# Side-chain recognition in a minibinder against 2-dehydropantoate 2-reductase

The starting design was a helical minibinder of 94 residues, modelled with its second and third helices lying against 2-dehydropantoate 2-reductase from Saccharomycetales.

Target sequence: MTLPKVLIVGAGGIGTINALALDLNGKADATLVVRSDYNLVKEKGYEINSSMYGNFHNWRPNHFVPSIDVAAKEHGPFDFIMVTTKNIPDGPSSCESIIESAVTPGFTTIVLMQNGIDIEVPMKKAFPNNVVLSGVIYIGSSNENGVVTAKGTDTIRIGSFNDNPKEFAAMEKFAEIYQIEGKNTVVVDHECRKARWEKLVYNVSFNPLTAIVNMDVNRCQIHGANETLIRPAMRELIAIAKSDGYDIPEKTMEFFIHIGDGFFYCPSMCIDTRKKQLMEIEVILGNPLKVAEKNGVDAPILNTFYNLLKLKQMQLKEDKGLVKIDKEDYVGNNSDEYPSIFIEKNNLK

Starting binder sequence: MREKLEKLKKEAYKIGKSAAKYGDEDAHDVAFIAYQHFMFALFSIMFGDSDETILALKNNAKAIIEKFKEKIPNLPPEQRERAQRYADELLALF

Predicted structure:
């Protein structure tokens, strides 16, 4: 019997550790898509420094390929695709378009390892005959030029967006192929939307604030942000989640506020801005704020974070050539019309 | 189980502070990982996860501490007595 085939899309800190865990478990035939670092990994492999899995030198995934098209041709069809890339719906390529050539209709289970809520909506629309599962992750892992550092737990909450037996069976199969006793934990979670709201308590507060001000978490806290911005932002998110039917205990705030005490770390969004990379602002802030608007919940702090970050995101897009501003198109027009002009000139909808 | 996890969490935190004070990086990392496991186990209780899941997190922390204890002879000599004490104190609370 052949092993289940798993494609891991995204070779950052998370995807690399996911590939390592699958290879070490030995119950799956895993393939990692390695884009910009492909030649580095082929020549030297990865250096893995993992508290949970141990240290590996010159480590190569059992299968790694430079593109998704190559993965599909050489190693497909896939039982699972783990999507570990940043989810940037306002970016140049959608996650669904990126994985399309590797998805086998009616067969492949797609596991969304990305942050946010309502992230399954576009994926289910693109692949209506495929199971789409939620993977809420709690691992801190980085990949810097093939040096992977993973300190802390590797915990995945695998969950169904539509509580049905077919998706439940897929969740159990994923846990079997990923879990390694003594090294990681896979939680089968029938309330995956609640888990995503809970993780957002952290993600809507520390990620935006640190990215906006370019300051690590503890420095923000030294300067009083816990009282002035963080707790108020978290309360807004909890109110939004409650309007969506999910009660999040207020002590969840204290857990997230203190879990990083003394480590002076930058959350992923802050790192993204420092690397001049696009940020996950829509799935972390935009989507919760759509829920707030629909349900009549005021969220002024989160809305302010969102709009400030949209400006930073547009500046990044302009710097990358993804959008263009020619002054001649705006001179002589009312500035209230500028957004409409920008949308038209850049073929946005 | 909650009361025991709270005690384990607090002890792991205290050990992490002590290890950081002396620059014992390996002991600090192990204490931090154990602390995180106990924090997530307490989260799992709040979330209503199964006893099996909660025990898995606790047992994974135990395994990490036991593995660390086996590697103590490889640490710099000045760290070994503290590392042994840290591991023994945590394991005694299980």
């Amino acid at each position: 019997m052949t092993l289940p085939k798993v494609l891991i899309v995204g070779a950052g800190g998370i995807g690399t550790i996911n590939a390592l865990a699958l290879d070490l478990n030995g119950k799956a035939d895993a393939t990692l898509v390695v884009r910009s670092d492909y030649n580095l990994v082929k020549e030297k492999g990865y250096e893995i420094n993992s508290s949970m899995y141990g240290n590996f030198h010159n480590w190569r995934p059992n299968h790694f390929v430079p593109s998704i098209d190559v993965a599909a041709k050489e190693h497909g069809p896939f039982d699972f695709i783990m999507v570990t890339t940043k989810n940037i719906p306002d970016g140049p390529s959608s996650c669904e378009s990126i994985i399309e050539s590797a998805v086998t209709p009616g067969f492949t289970t797609i596991v969304l390892m990305q942050n946010g809520i309502d992230i399954e909506v576009p994926m289910k629309k693109a692949f209506p005959n495929n199971v789409v599962l939620s993977g809420v992750i709690y691992i801190g892992s980085s990949n810097e030029n093939g040096v992977v550092t993973a300190k802390g737990t590797d915990t995945i909450r695998i969950g169904s967006f539509n509580d049905n037996p077919k998706e439940f069976a897929a969740m159990e199969k994923f846990a079997e192929i990923y879990q390694i006793e003594g090294k990681n934990t896979v939680v089968v979670d029938h309330e995956c939307r609640k888990a995503r709201w809970e993780k957002l308590v952290y993600n809507v507060s520390f990620n935006p604030l640190t990215a906006i001000v370019n300051m690590d978490v503890n420095r923000c806290q030294i300067h009083g942000a816990n009282e002035t911005l963080i707790r108020p932002a978290m309360r807004e998110l909890i109110a939004i989640a409650k309007s969506d039917g999910y009660d999040i205990p207020e002590k969840t705030m204290e857990f997230f506020i203190h879990i990083g005490d003394g480590f002076f770390y930058c959350p992923s969004m802050c790192i993204d801005t420092r690397k001049k990379q696009l940020m996950e602002i829509e799935v972390i802030l935009g989507n919760p704020l759509k829920v707030a608007e629909k349900n009549g919940v005021d969220a002024p702090i989160l809305n302010t974070f969102y709009n400030l970050l949209k400006l930073k995101q547009m500046q990044l897009k302009e710097d990358k050539g993804l959008v263009k501003i020619d002054k001649e198109d705006y001179v002589g027009n009312n500035s209230d019309e500028y957004p409409s002009i920008f949308i038209e000139k850049n073929n946005l909808k | 189980m909650r009361e025991k996890l709270e005690k384990l969490k607090k002890e792991a935190y205290k050990i992490g502070k002590s290890a950081a004070k002396y620059g014992d990086e390996d002991a600090h990392d192990v204490a931090f990982i154990a602390y995180q496991h106990f924090m997530f186990a307490l989260f799992s209780i709040m979330f209503g996860d199964s006893d099996e899941t909660i025990l898995a997190l606790k047992n994974n922390a135990k395994a990490i501490i036991e593995k660390f204890k086996e590697k103590i002879p490889n640490l710099p000599p000045e760290q070994r007595e503290r590392a042994q004490r840290y591991a023994d104190e945590l394991l005694a609370l299980f």

Helix 2 supplied most of the interface. Binder residues M39, F40 and F43 gathered around target F255, while D29 formed a salt bridge with target K151 and F47 lay among target R157, K194, A195 and E198. In the following loop, binder D49 paired with target R157. Helix 3 placed T53 and L57 on target strand residues V187 and T185, and N60 and I64 against nearby target loops.

All structures and effects described here were computed rather than measured, with each outcome drawn from a comparison of predicted interfaces. Every mutant was built on and judged against the reference, meaning the best design up to that point.

## 1. F43→W

Replacing F43 in helix 2 with tryptophan left predicted affinity about the same. The phenylalanine had rested against target T252, F255 and F256. The indole kept F255, exchanged the other two for Y138 and E198, and donated a hydrogen bond to E198. The gains may simply have offset the losses, and F43 was retained.

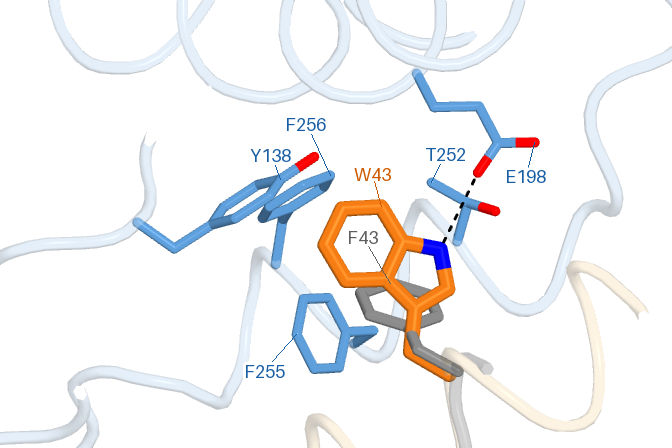
Binder F43→W near target Y138, E198, T252, F255 and F256, with the old side chain in gray, the new one in orange and target residues in blue. Only one of the repeated predictions is pictured each time, with dashes for its possible hydrogen bonds; the discussion ignores those that don't recur across predictions.

## 2. I64→A

With I64→A in helix 3, the binder was about as likely to bind, by the model. Isoleucine had leaned on target M52, which the short alanine hardly reached. This hydrophobic contact therefore seemed to contribute little. The reference stayed as it was.

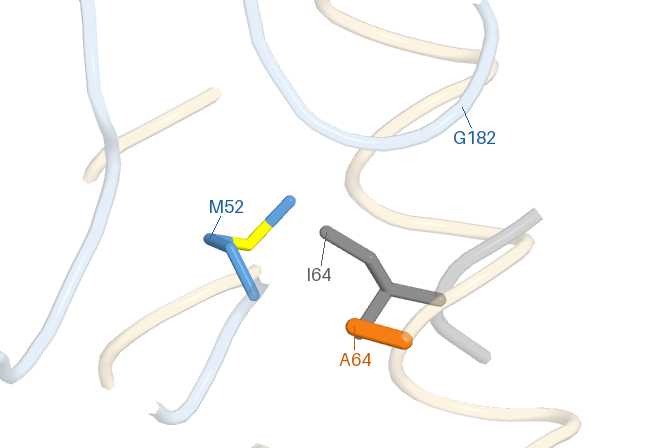
Binder I64→A beside target M52 and G182.

## 3. I33→L

The helix 2 mutation I33→L made no appreciable difference to predicted affinity. Isoleucine had contacted target S51, whereas leucine, equal in size but branched farther from the backbone, also reached M52 and G152. Touching more of these loops brought no evident advantage, and the mutation was not kept.

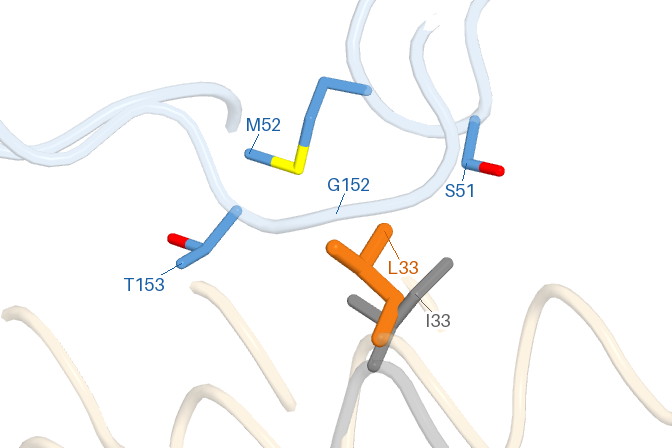
Binder I33→L with target S51, M52, G152 and T153.

## 4. A63→Q

The A63→Q mutant was expected to be neither a stronger nor a weaker binder. On helix 3, alanine had only grazed target G182, and the longer glutamine settled against it. The amide found no hydrogen-bonding partner on the target, which may explain why the extra reach counted for little. Alanine remained.

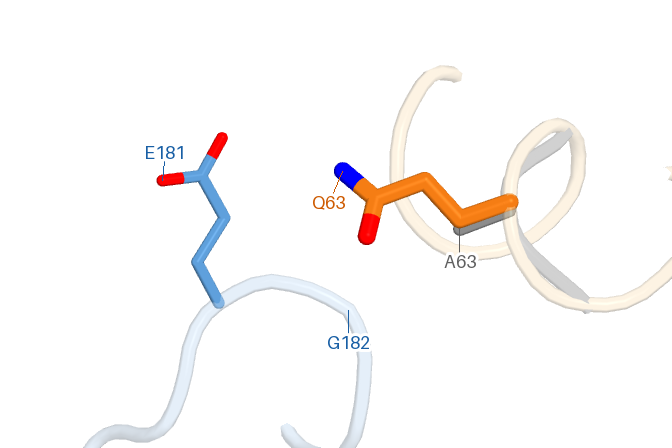
Binder A63→Q next to target E181 and G182.

## 5. T53→L

Predicted affinity decreased sharply when T53 in helix 3 became leucine. Threonine had sat against target V187, but the mutant could not be placed reliably on the target, so its contacts were unknown. Although leucine would ordinarily suit a valine neighbour, there may have been room only for a compact side chain. The mutation was discarded.

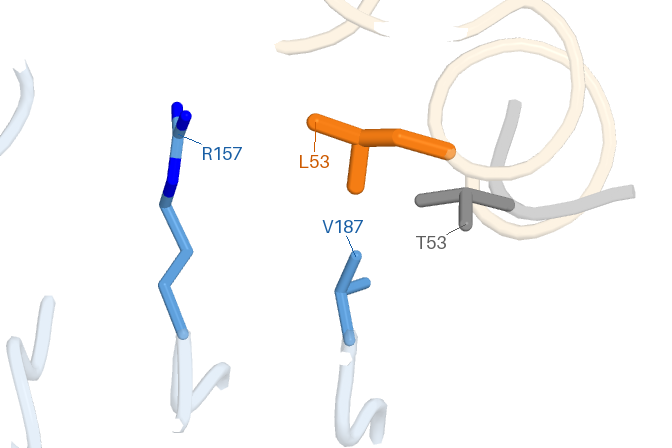
Binder T53→L with target R157 and V187.

## 6. D49→N

The loop mutation D49→N made the design less likely to bind, by the model. Aspartate had formed a salt bridge with target R157, and asparagine offered nearly the same shape without the charge. Loss of the ion pair was a plausible cause, although the mutant's binding arrangement was too uncertain to confirm it. D49 stayed.

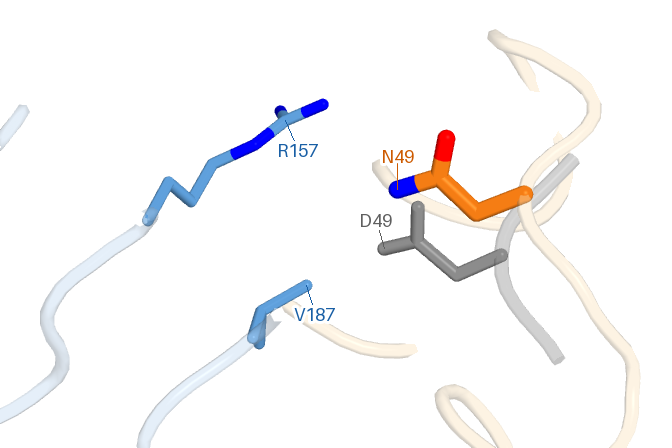
Binder D49→N near target R157 and V187.

## 7. H28→Y

Tyrosine in place of H28 on helix 2 left the expected binding strength essentially unchanged. Histidine had made only glancing contact with target F263. Tyrosine lay against that ring and hydrogen-bonded to the backbone of target G262. Such a bond may barely repay the cost of displacing water, and the mutation was not adopted.

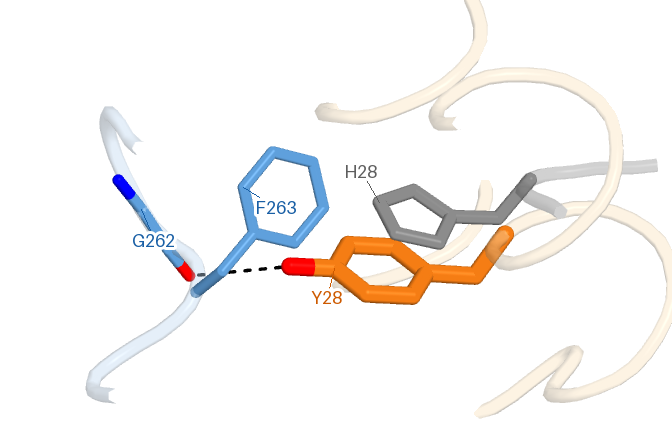
Binder H28→Y beside target G262 and F263.

## 8. D49→E

A weaker binder was expected from D49→E. Glutamate preserved the charge that had paired with target R157 but added a methylene group, and no dependable model of the complex emerged. Together with D49→N, this suggested that the loop position needed both a negative charge and the short reach of aspartate, whether to meet the arginine or to shape the loop. Aspartate was again retained.

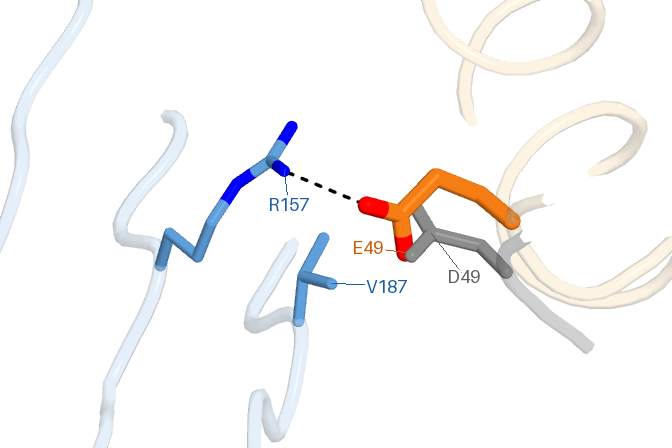
Binder D49→E near target R157 and V187.

## 9. H28→M

By the model, H28→M was no more or less likely to bind than the reference. The marginal contact of histidine with target F263 gave way to no consistent contact at all. Since neither tyrosine nor methionine altered the outcome, position 28 appeared tolerant. The starting design remained the reference.

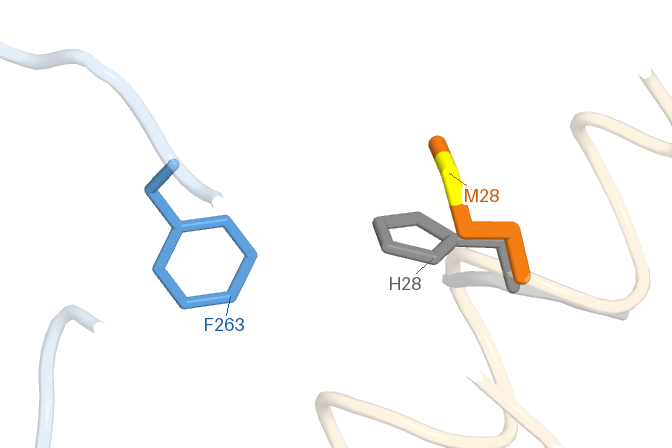
Binder H28→M with target F263.

## 10. L57→F

Predicted affinity increased with L57→F in helix 3. Leucine had contacted target T185, whereas phenylalanine spanned T155, T185 and V187. These β-branched strand residues offered a surface rich in methyl groups, which a broad ring probably covered more fully. Elsewhere, binder Y35 gained a hydrogen bond to the backbone of target H258, which may also have helped. This mutant became the reference.

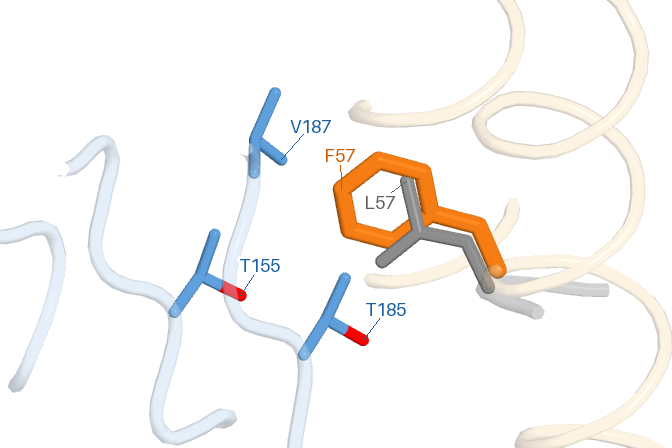
Binder L57→F against target T155, T185 and V187.

## 11. F47→R

Added to the F57 design, F47→R was expected to give a much stronger binder. In that reference, the phenylalanine at the end of helix 2 had lain against target E198, leaving a nonpolar ring beside a carboxylate. Arginine kept that contact and formed salt bridges with both target D189 and E198. It also lay against target R157, a like charge, but the two acidic partners apparently outweighed any repulsion.

Along the same helix, binder M39 gained contact with target H258, and binder F43 with target E198. The mutant, now carrying F57 and R47, became the reference.

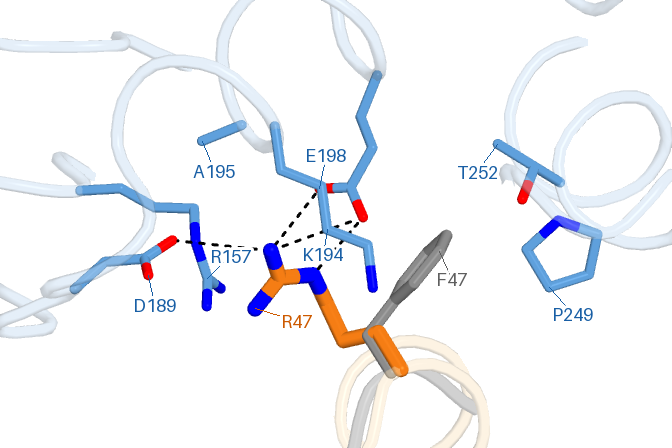
Binder F47→R among target R157, D189, K194, A195, E198, P249 and T252.

## 12. I64→M

Predicted affinity held steady after I64→M. The flexible methionine met target M52, as isoleucine had. This agreed with the earlier alanine mutant in suggesting that little depended on this side chain, and I64 was kept.

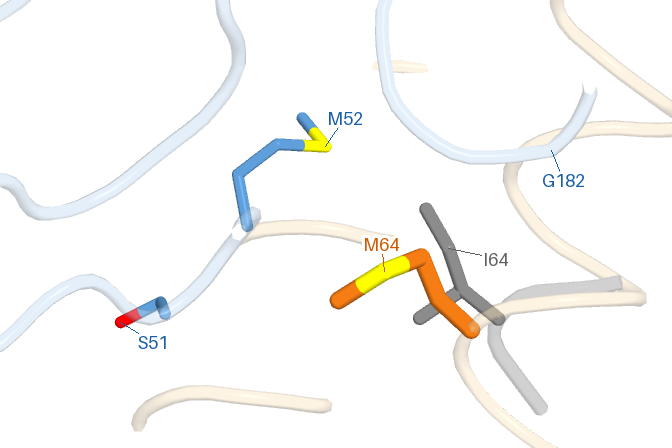
Binder I64→M with target S51, M52 and G182.

## 13. A56→R

The helix 3 mutant A56→R was more likely to bind, by the model. Alanine had made no lasting contact with the target. Arginine extended along target T185 and Q179 and hydrogen-bonded to the latter, so its length and polar tip probably recruited additional surface.

Other contacts shifted too. Binder R47 exchanged its packing against target R157 for packing against K194, another like charge, and binder Y35 lost contact with target I259. The mutation was carried forward.

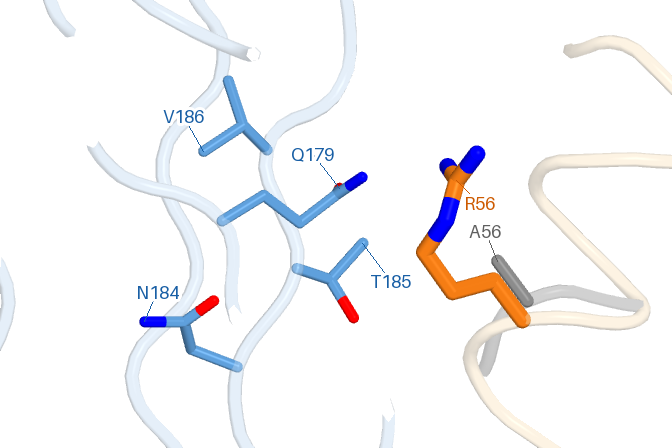
Binder A56→R beside target Q179, N184, T185 and V186.

## The final design and the preferences of the target

The best design overall was F47→R/A56→R/L57→F. Its interface was predicted with confidence, and it was expected to be a far stronger binder than the starting design.

Final binder sequence: MREKLEKLKKEAYKIGKSAAKYGDEDAHDVAFIAYQHFMFALFSIMRGDSDETILRFKNNAKAIIEKFKEKIPNLPPEQRERAQRYADELLALF

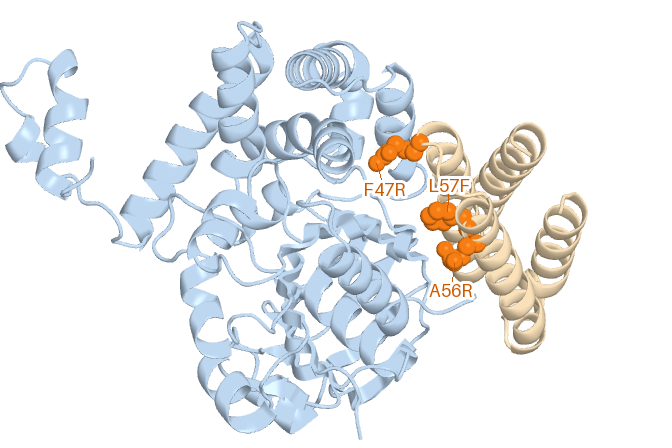
The whole final complex, with the target in pale blue, the binder in pale orange and the side chains of F47→R/A56→R/L57→F as orange spheres.

The modelled interface rested on a largely hydrophobic face of helix 2, with binder M39, F40 and F43 around target F255 and binder F32 against target F263. Polar links joined binder D29 to target K151, and binder Q36 and N60 to the target backbone. Of these binder positions only 43 was varied, so the importance of the others was inferred from contacts alone.

Around this core, the predictions favored arginine at binder position 47 to pair with target D189 and E198, an aromatic ring at 57 to cover target T155, T185 and V187, and a long hydrogen-bond donor at 56 to reach target Q179. They also favored keeping aspartate at 49, opposite target R157, and the compact threonine at 53, against target V187. The changes to avoid were neutralizing or lengthening D49 and enlarging T53 to leucine. The substitutions tried at binder positions 28, 33, 43, 63 and 64 made little predicted difference, even when they added contacts.